# Side-chain replacements in a nanobody designed against MmlI

The target is 4-methylmuconolactone methylisomerase (MmlI) from Cupriavidus.

Target sequence: MIRMLYLLVKPEGMSDDTFRAECLRHDEMSRGVPGLHKYEVRLVAEQPTDTHVPFFDIGHVDAIGECWFENEAAYESYLASDIRKEWFEHGKTFIGQLKPFRTAPVSGDDNVAG

Starting nanobody, numbered sequentially along the chain: QVQLQESGGGLVQAGGSLRLSCAASGTLSGIIMMGWYRQAPGKEREFVAAIYSSGSPDYADSVKGRFTISRDNAKNTVYLQMNSLKPEDTAVYYCAVVGFNERKGRRAFYWGQGTQVTVSS

Backbone model:
């Protein structure tokens, strides 16, 4: 399982309500994207400041997105897909800034339930 | 600064047609999307249609087959042809543009002032 994590910042001038609505539309559109096993987006409700360790200053974040791919072949099919390119065209309208991470499990492989 | 000017709204009978226009002016860098949202009284503002920099259109399910979005790149103008209008299409229609803010390294979203569309039964 390949898992890509994204920090999302909404465009300058976009309201929180509009951003939430476009996140929902992006999620609905994701179901037709070849090679994409799962897409999830979660709104950042708060960024807590009271921790037992020093903060890592990343600034403001509006949402956290995640894409799952079954394997490298699924990921390559996704990258090659015209439907993914259309899905990205929508993404450009409501994502002002993006920081991607390709993640790995601490142990074993990821199994996606659902 | 980006300024958006809508026109073409008004009162029309159900089954009728209207054509909305939105001209974008000012400092525009890398327009990614031009489109339309609408807001009926007591409801949230909702997506209607967009045309992306690729030329690909996108429509809300409620307007597919009735509305057509188009764009004149030379004039930085987007159009919404609305056919087979229904009373449920009654709303204020807002032009929307997404471009790139070079100063902040971040995309920016701009609204127009809105134009009223009223569809009588």
């Amino acid at each position: 399982m390949i898992r890509m994590l994204y920090l999302l910042v909404k465009p300058e001038g976009m309201s929180d309500d509009t951003f939430r609505a476009e996140c929902l539309r992006h999620d609905e559109m994701s179901r037709g994207v070849p090679g994409l096993h799962k897409y999830e987006v979660r709104l950042v409700a708060e960024q807590p400041t009271d921790t037992h360790v020093p903060f890592f200053d990343i600034g403001h974040v509006d949402a956290i997105g995640e894409c799952w791919f079954e394997n490298e072949a699924a990921y390559e099919s996704y990258l090659a897909s015209d439907i993914r390119k259309e899905w990205f065209e929508h993404g450009k309208t409501f994502i002002g800034q993006l920081k991607p991470f390709r993640t790995a499990p601490v142990s074993g492989d990821d199994n996606v339930a659902g | 600064q980006v300024q958006l000017q809508e026109s073409g709204g008004g009162l029309v009978q159900a089954g009728g047609s209207l054509r909305l226009s939105c001209a974008a002016s000012g400092t525009l860098s890398g327009i990614i999307m031009m489109g339309w949202y609408r807001q009926a009284p007591g409801k949230e503002r909702e997506f209607v249609a967009a045309i992306y920099s690729s030329g690909s259109p996108d429509y809300a399910d409620s307007v597919k087959g009735r509305f057509t979005i188009s764009r004149d790149n030379a004039k930085n103008t987007v159009y919404l042809q609305m056919n087979s209008l229904k009373p449920e299409d009654t709303a204020v229609y807002y032009c929307a543009v997404v471009g790139f803010n070079e100063r902040k390294g971040r995309r920016a979203f701009y609204w127009g002032q809105g134009t009223q569309v009223t569809v009588s039964s």

All structures here are computer models, and every effect on binding is predicted by evaluating their interfaces rather than measured.

## R103A

Replacing R103 in the binder's CDR3 with alanine strengthens the modelled interaction, and this mutant becomes the baseline for the next replacement. Neither side chain keeps a lasting contact with the target, so the contacts leave the gain unexplained.

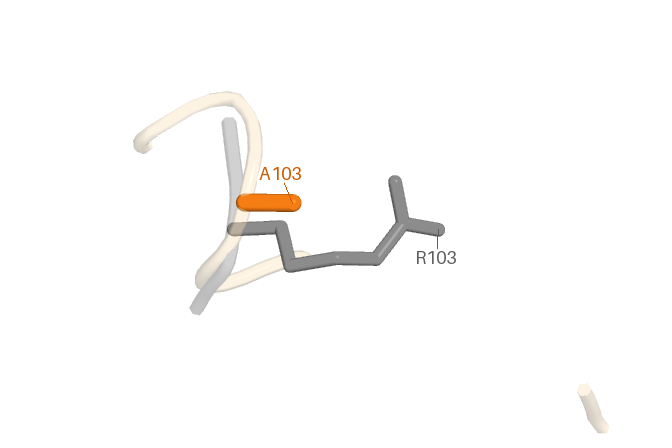
R103A, with the old side chain gray and the new one orange; target residues, blue in close-ups, are too distant to appear. The close-ups each come from a single predicted structure, whose polar contacts are dashed; only those that persist from model to model count as bonds in the text.

## I32V

With I32V in CDR1, the modelled interaction gets stronger again, and valine is kept. Both branched, nonpolar side chains rest against target K92. The shorter one appears sufficient, although the shared contact does not show why it is preferred.

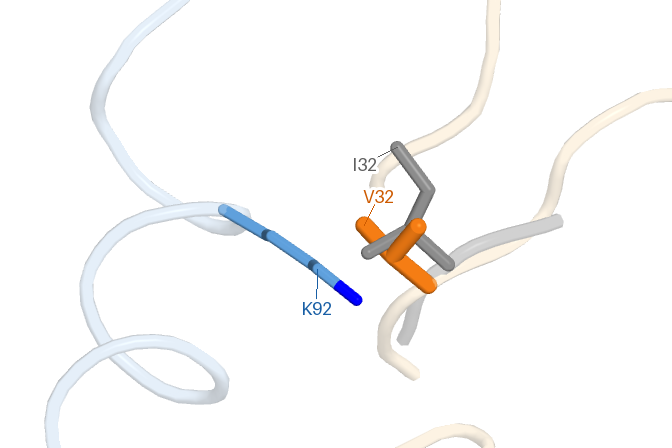
I32V beside target K92.

## D58F, G105N and A108S

Combining D58F in CDR2 with G105N and A108S in CDR3 weakens the modelled interaction, so the baseline stands. Binder position 58 trades a salt bridge with target R25 for packing against it. N105 preserves the backbone hydrogen bond to target Q97, and S108, like alanine, only grazes target P11 and E12.

Elsewhere, binder N101 loses its hydrogen bond to target E12, and binder R106 no longer lies near the like charge of target K10. The lost salt bridge is a plausible cost, but this mutant cannot separate the replacements.

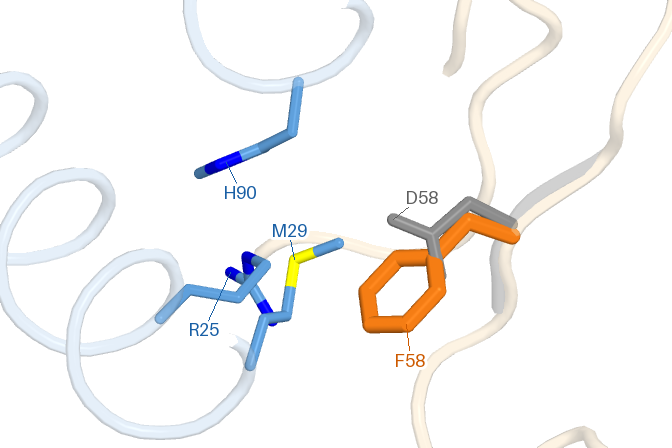
D58F with target R25, M29 and H90.

## R107L

The CDR3 replacement R107L gives a weaker modelled interaction and is set aside. Leucine retains the main-chain hydrogen bonds with target E12 and G96 and still lies against target K92 and G96. Its nonpolar side chain, however, cannot supply arginine's hydrogen bonds to the target backbone at K92 and I95, which probably accounts for the loss.

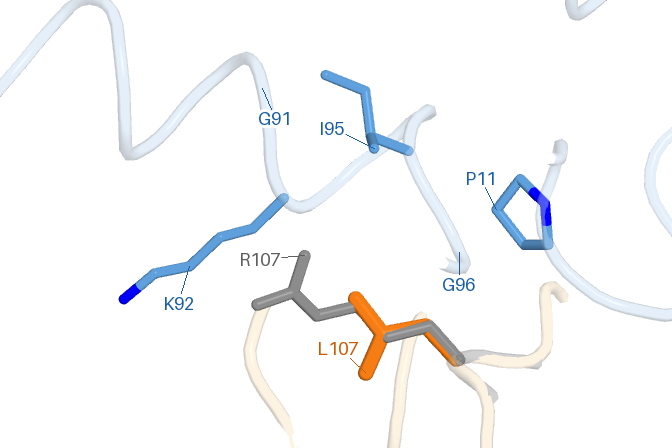
R107L among target P11, G91, K92, I95 and G96.

## G30N, G99V and A108S

Together, G30N in CDR1 and G99V and A108S in CDR3 make the modelled interaction stronger, and all three enter the baseline. Binder positions 30 and 99 have no persistent target contact before or after. At 108, serine adds a hydroxyl, and a glancing contact gives way to a hydrogen bond with target E12.

Binder N101 again loses its bond to target E12, and R106 its proximity to target K10. The new bond may help, as may stiffer loops once the glycines are replaced, but neither effect is isolated.

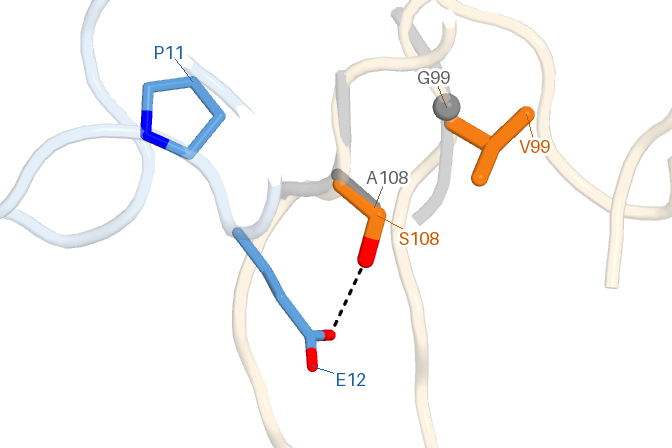
A108S and G99V with target P11 and E12.

## D58F

On its own, D58F leaves the modelled interaction weaker, and aspartate stays. The phenyl ring settles against target M29, while the salt bridge to target R25 disappears. In this version of CDR2, the nonpolar contact seems too little compensation for the charge pair.

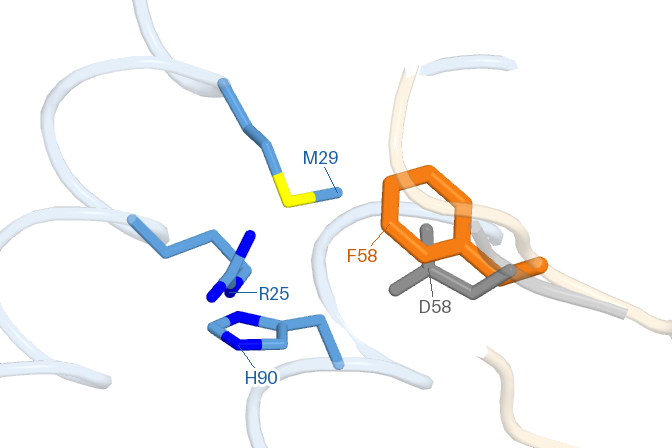
D58F alone, near target R25, M29 and H90.

## F109Y

F109Y in CDR3 makes the modelled interaction much weaker and is rejected. The phenylalanine lies against target M14 and pairs its backbone with that of target E12. Tyrosine adds only a hydroxyl, yet the mutant cannot be placed reliably on the target. There may be no room for a polar group at the ring's tip, though no dependable structure confirms this.

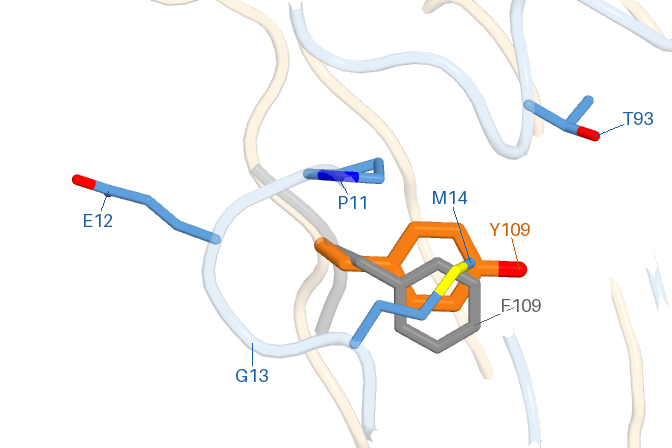
F109Y with target P11, E12, G13, M14 and T93.

## M33N

After M33N in CDR1, the modelled interaction weakens sharply, so methionine remains. It only brushes target T93 in the baseline, while the asparagine mutant has no trustworthy binding geometry. So light a contact hardly explains the loss. Methionine may also support the neighbouring binder loops in a way that a shorter, polar residue cannot.

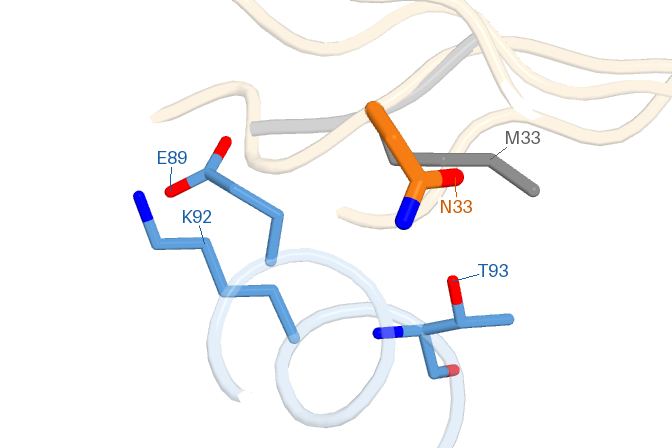
M33N overlaid on the baseline pose, near target E89, K92 and T93.

## D58E

Lengthening the CDR2 acid through D58E weakens the modelled interaction, and the baseline is unchanged. Glutamate keeps the salt bridge to target R25, and a close approach of like charges between binder E44 and target D17 even disappears. These contacts do not explain the result, but they suggest that preserving a charge pair does not guarantee an equally good fit.

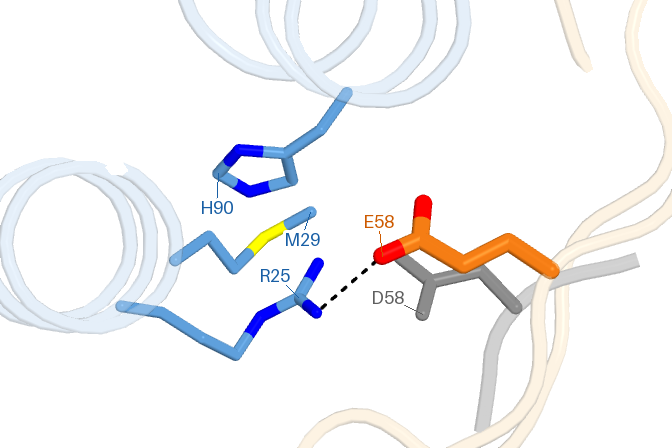
D58E beside target R25, M29 and H90.

## M33L, Y52H and R107S

The mutant carrying M33L, Y52H and R107S, one in each CDR, has a far weaker modelled interaction and is discarded. L33 meets target T93 more fully than methionine did. H52 keeps tyrosine's packing against target E89 and bonds to its backbone, but gives up target H90, while binder S54 loses its hydrogen bond to target E89.

S107 retains only the main-chain bonds, losing the packing against target K92 and G96 and the bond to target I95. That loss fits the R107L result, though the other replacements may contribute.

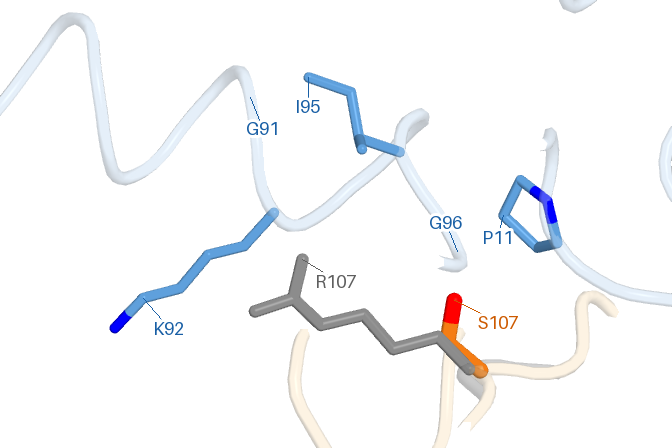
R107S with target P11, G91, K92, I95 and G96.

## R106E

Reversing a CDR3 charge with R106E greatly weakens the modelled interaction, and arginine is retained. It donates a hydrogen bond to the backbone of target K10 and lies along target E12, G96 and Q97. The mutant yields no reliable arrangement, but glutamate's side chain cannot donate that bond and would plausibly be repelled by target E12.

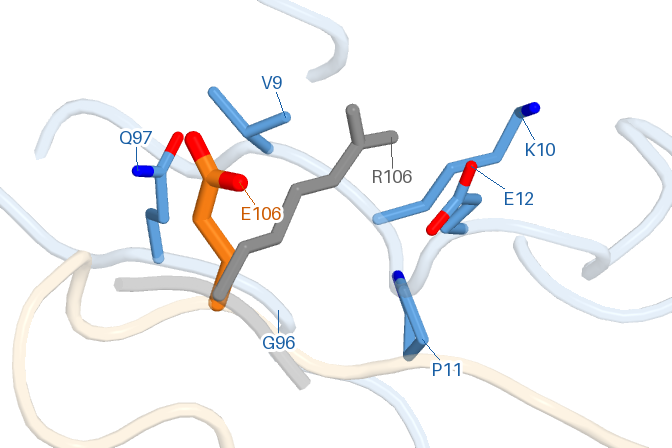
R106E overlaid on the baseline pose, with target V9, K10, P11, E12, G96 and Q97.

## R107E

The neighbouring reversal, R107E, also makes the modelled interaction much weaker and is dropped. Glutamate sits against target P11 and G96 and keeps the backbone pairing with target E12. It loses the packing with target K92, the bond to I95 and even the main-chain bond to G96. A negative group probably suits this site poorly because the target's backbone carbonyls call for hydrogen-bond donors.

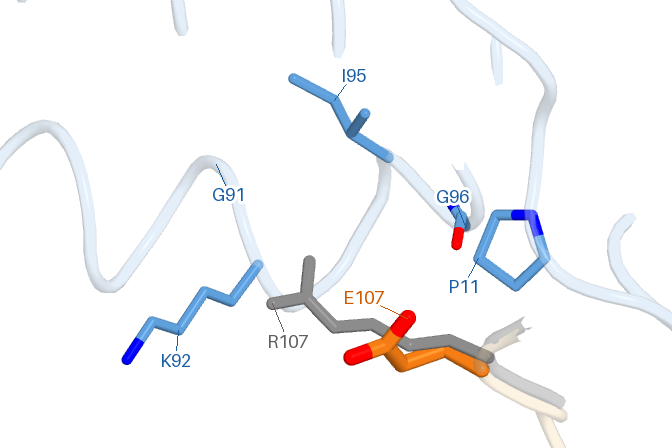
R107E among target P11, G91, K92, I95 and G96.

## S56I, P57I and D58F

With S56I, P57I and D58F in CDR2, the modelled interaction grows stronger, and the set joins the baseline. I56 packs against target E86 and E89, where serine had no stable contact, while position 57 still makes none. F58 gives up the salt bridge to target R25 but nestles against target M29, E86 and H90. The like-charge approach of binder E44 to target D17 also goes.

Since D58F alone was unfavourable, its neighbours evidently matter. The isoleucines may widen the packing surface or, by removing proline, let the ring settle more fully.

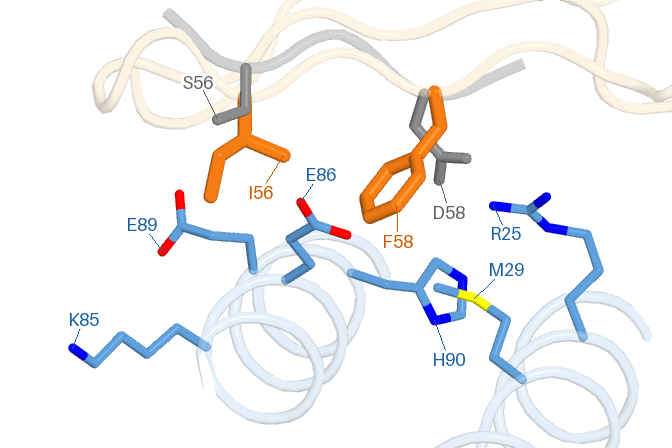
D58F and S56I with target R25, M29, K85, E86, E89 and H90.

## K104Q

K104Q in CDR3 leaves the modelled interaction essentially unchanged, and the baseline keeps lysine. Its packing and salt bridge with target E12 give way to glutamine's faint contact with target E12 and Q97. This charge pair appears to add little, perhaps because other CDR3 residues already engage the same glutamate.

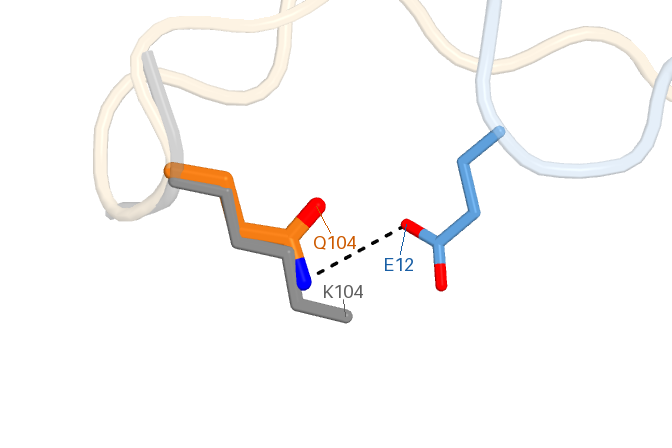
K104Q beside target E12.

## Y52P, R106P and F109K

Y52P in CDR2 with R106P and F109K in CDR3 produces a far weaker modelled interaction, and none is kept. In the baseline, Y52 rests on target E89 and H90 and bonds to T93, R106 lies along the target's loops, and F109 covers target M14. The mutant has no credible placement. Prolines may distort the binder backbone, and lysine puts charge at a nonpolar contact, but their shares cannot be separated.

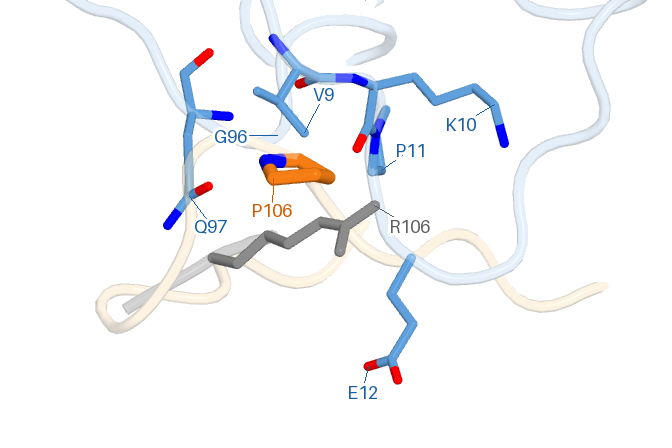
R106P overlaid on the baseline pose, near target V9, K10, P11, E12, G96 and Q97.

## I56H, F58H and K104R

When I56H and F58H in CDR2 accompany K104R in CDR3, the modelled interaction gets weaker, and the baseline holds. H56 keeps contact with target E89 but loses E86. H58 bonds to the backbone of target E86 and still meets H90, but no longer packs against M29 or E86. R104 keeps the salt bridge to target E12 without lysine's packing. Given the tolerance of K104Q, reduced packing by the more polar histidines is the likelier cause.

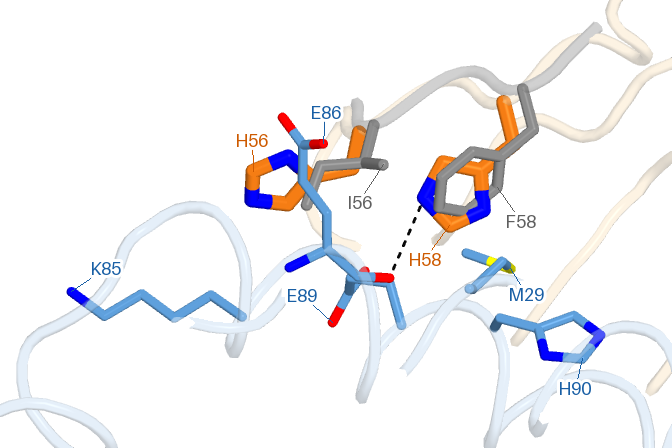
F58H and I56H with target M29, K85, E86, E89 and H90.

## M33S, F58H and R107W

Across the three CDRs, M33S, F58H and R107W weaken the modelled interaction severely and are not adopted. S33 only skims target T93, against which methionine now packs. H58 keeps phenylalanine's partners and adds a bond to the backbone of target E86. W107 preserves arginine's hydrogen bonds but exchanges packing against target K92 for P11.

Binder Y52 shifts from bonding with target T93 to packing against it, and binder N101 regains its bond to target E12. With so much retained, the contacts do not readily explain the size of the loss.

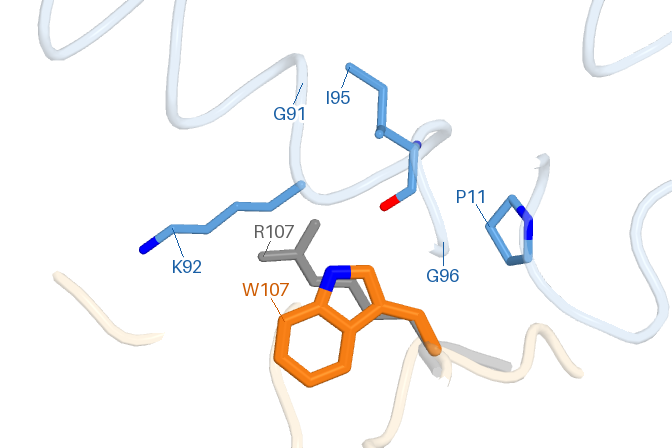
R107W among target P11, G91, K92, I95 and G96.

## The resulting design and the target's preferences

The best design carries G30N, I32V, S56I, P57I, D58F, G99V, R103A and A108S. Its modelled interaction is much stronger than the starting nanobody's, and its interface is predicted with confidence.

Final sequence: QVQLQESGGGLVQAGGSLRLSCAASGTLSNIVMMGWYRQAPGKEREFVAAIYSSGIIFYADSVKGRFTISRDNAKNTVYLQMNSLKPEDTAVYYCAVVVFNEAKGRRSFYWGQGTQVTVSS

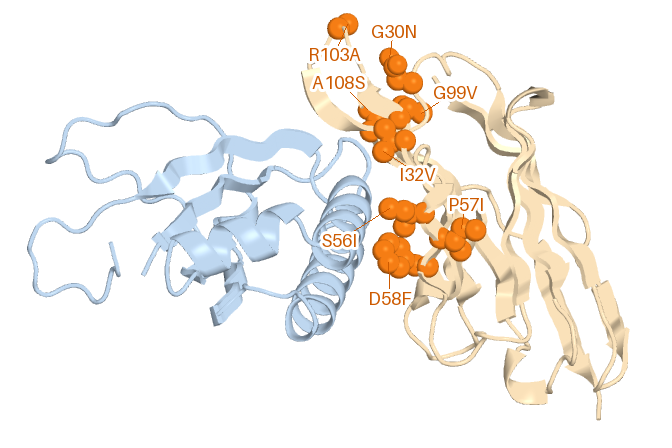
The final complex, with the target pale blue, the binder pale orange and side chains that differ from the start as orange spheres.

The predictions favor a CDR3 that pairs its backbone with target E12 and G96, with arginines at 106 and 107 donating hydrogen bonds to the target backbone and phenylalanine at 109 against target M14. Serine at binder position 108 adds a bond to target E12, whereas the charge at 104 appears dispensable.

Against the target's helices, they favor nonpolar V32 and M33 in CDR1 and retain aromatic Y52 in CDR2. Framework Y37 and F47 meet target E22 and R25 but remain untested. Binder position 58 depends on context: aspartate is preferred beside S56 and P57, yet the hydrophobic set I56, I57 and F58 does better still.

The predictions argue against acids at binder positions 106 and 107, leucine at 107, tyrosine at 109 and asparagine at 33. Histidines at 56 and 58 and prolines at 52 and 106 also look unfavourable, though that evidence comes only from combined replacements.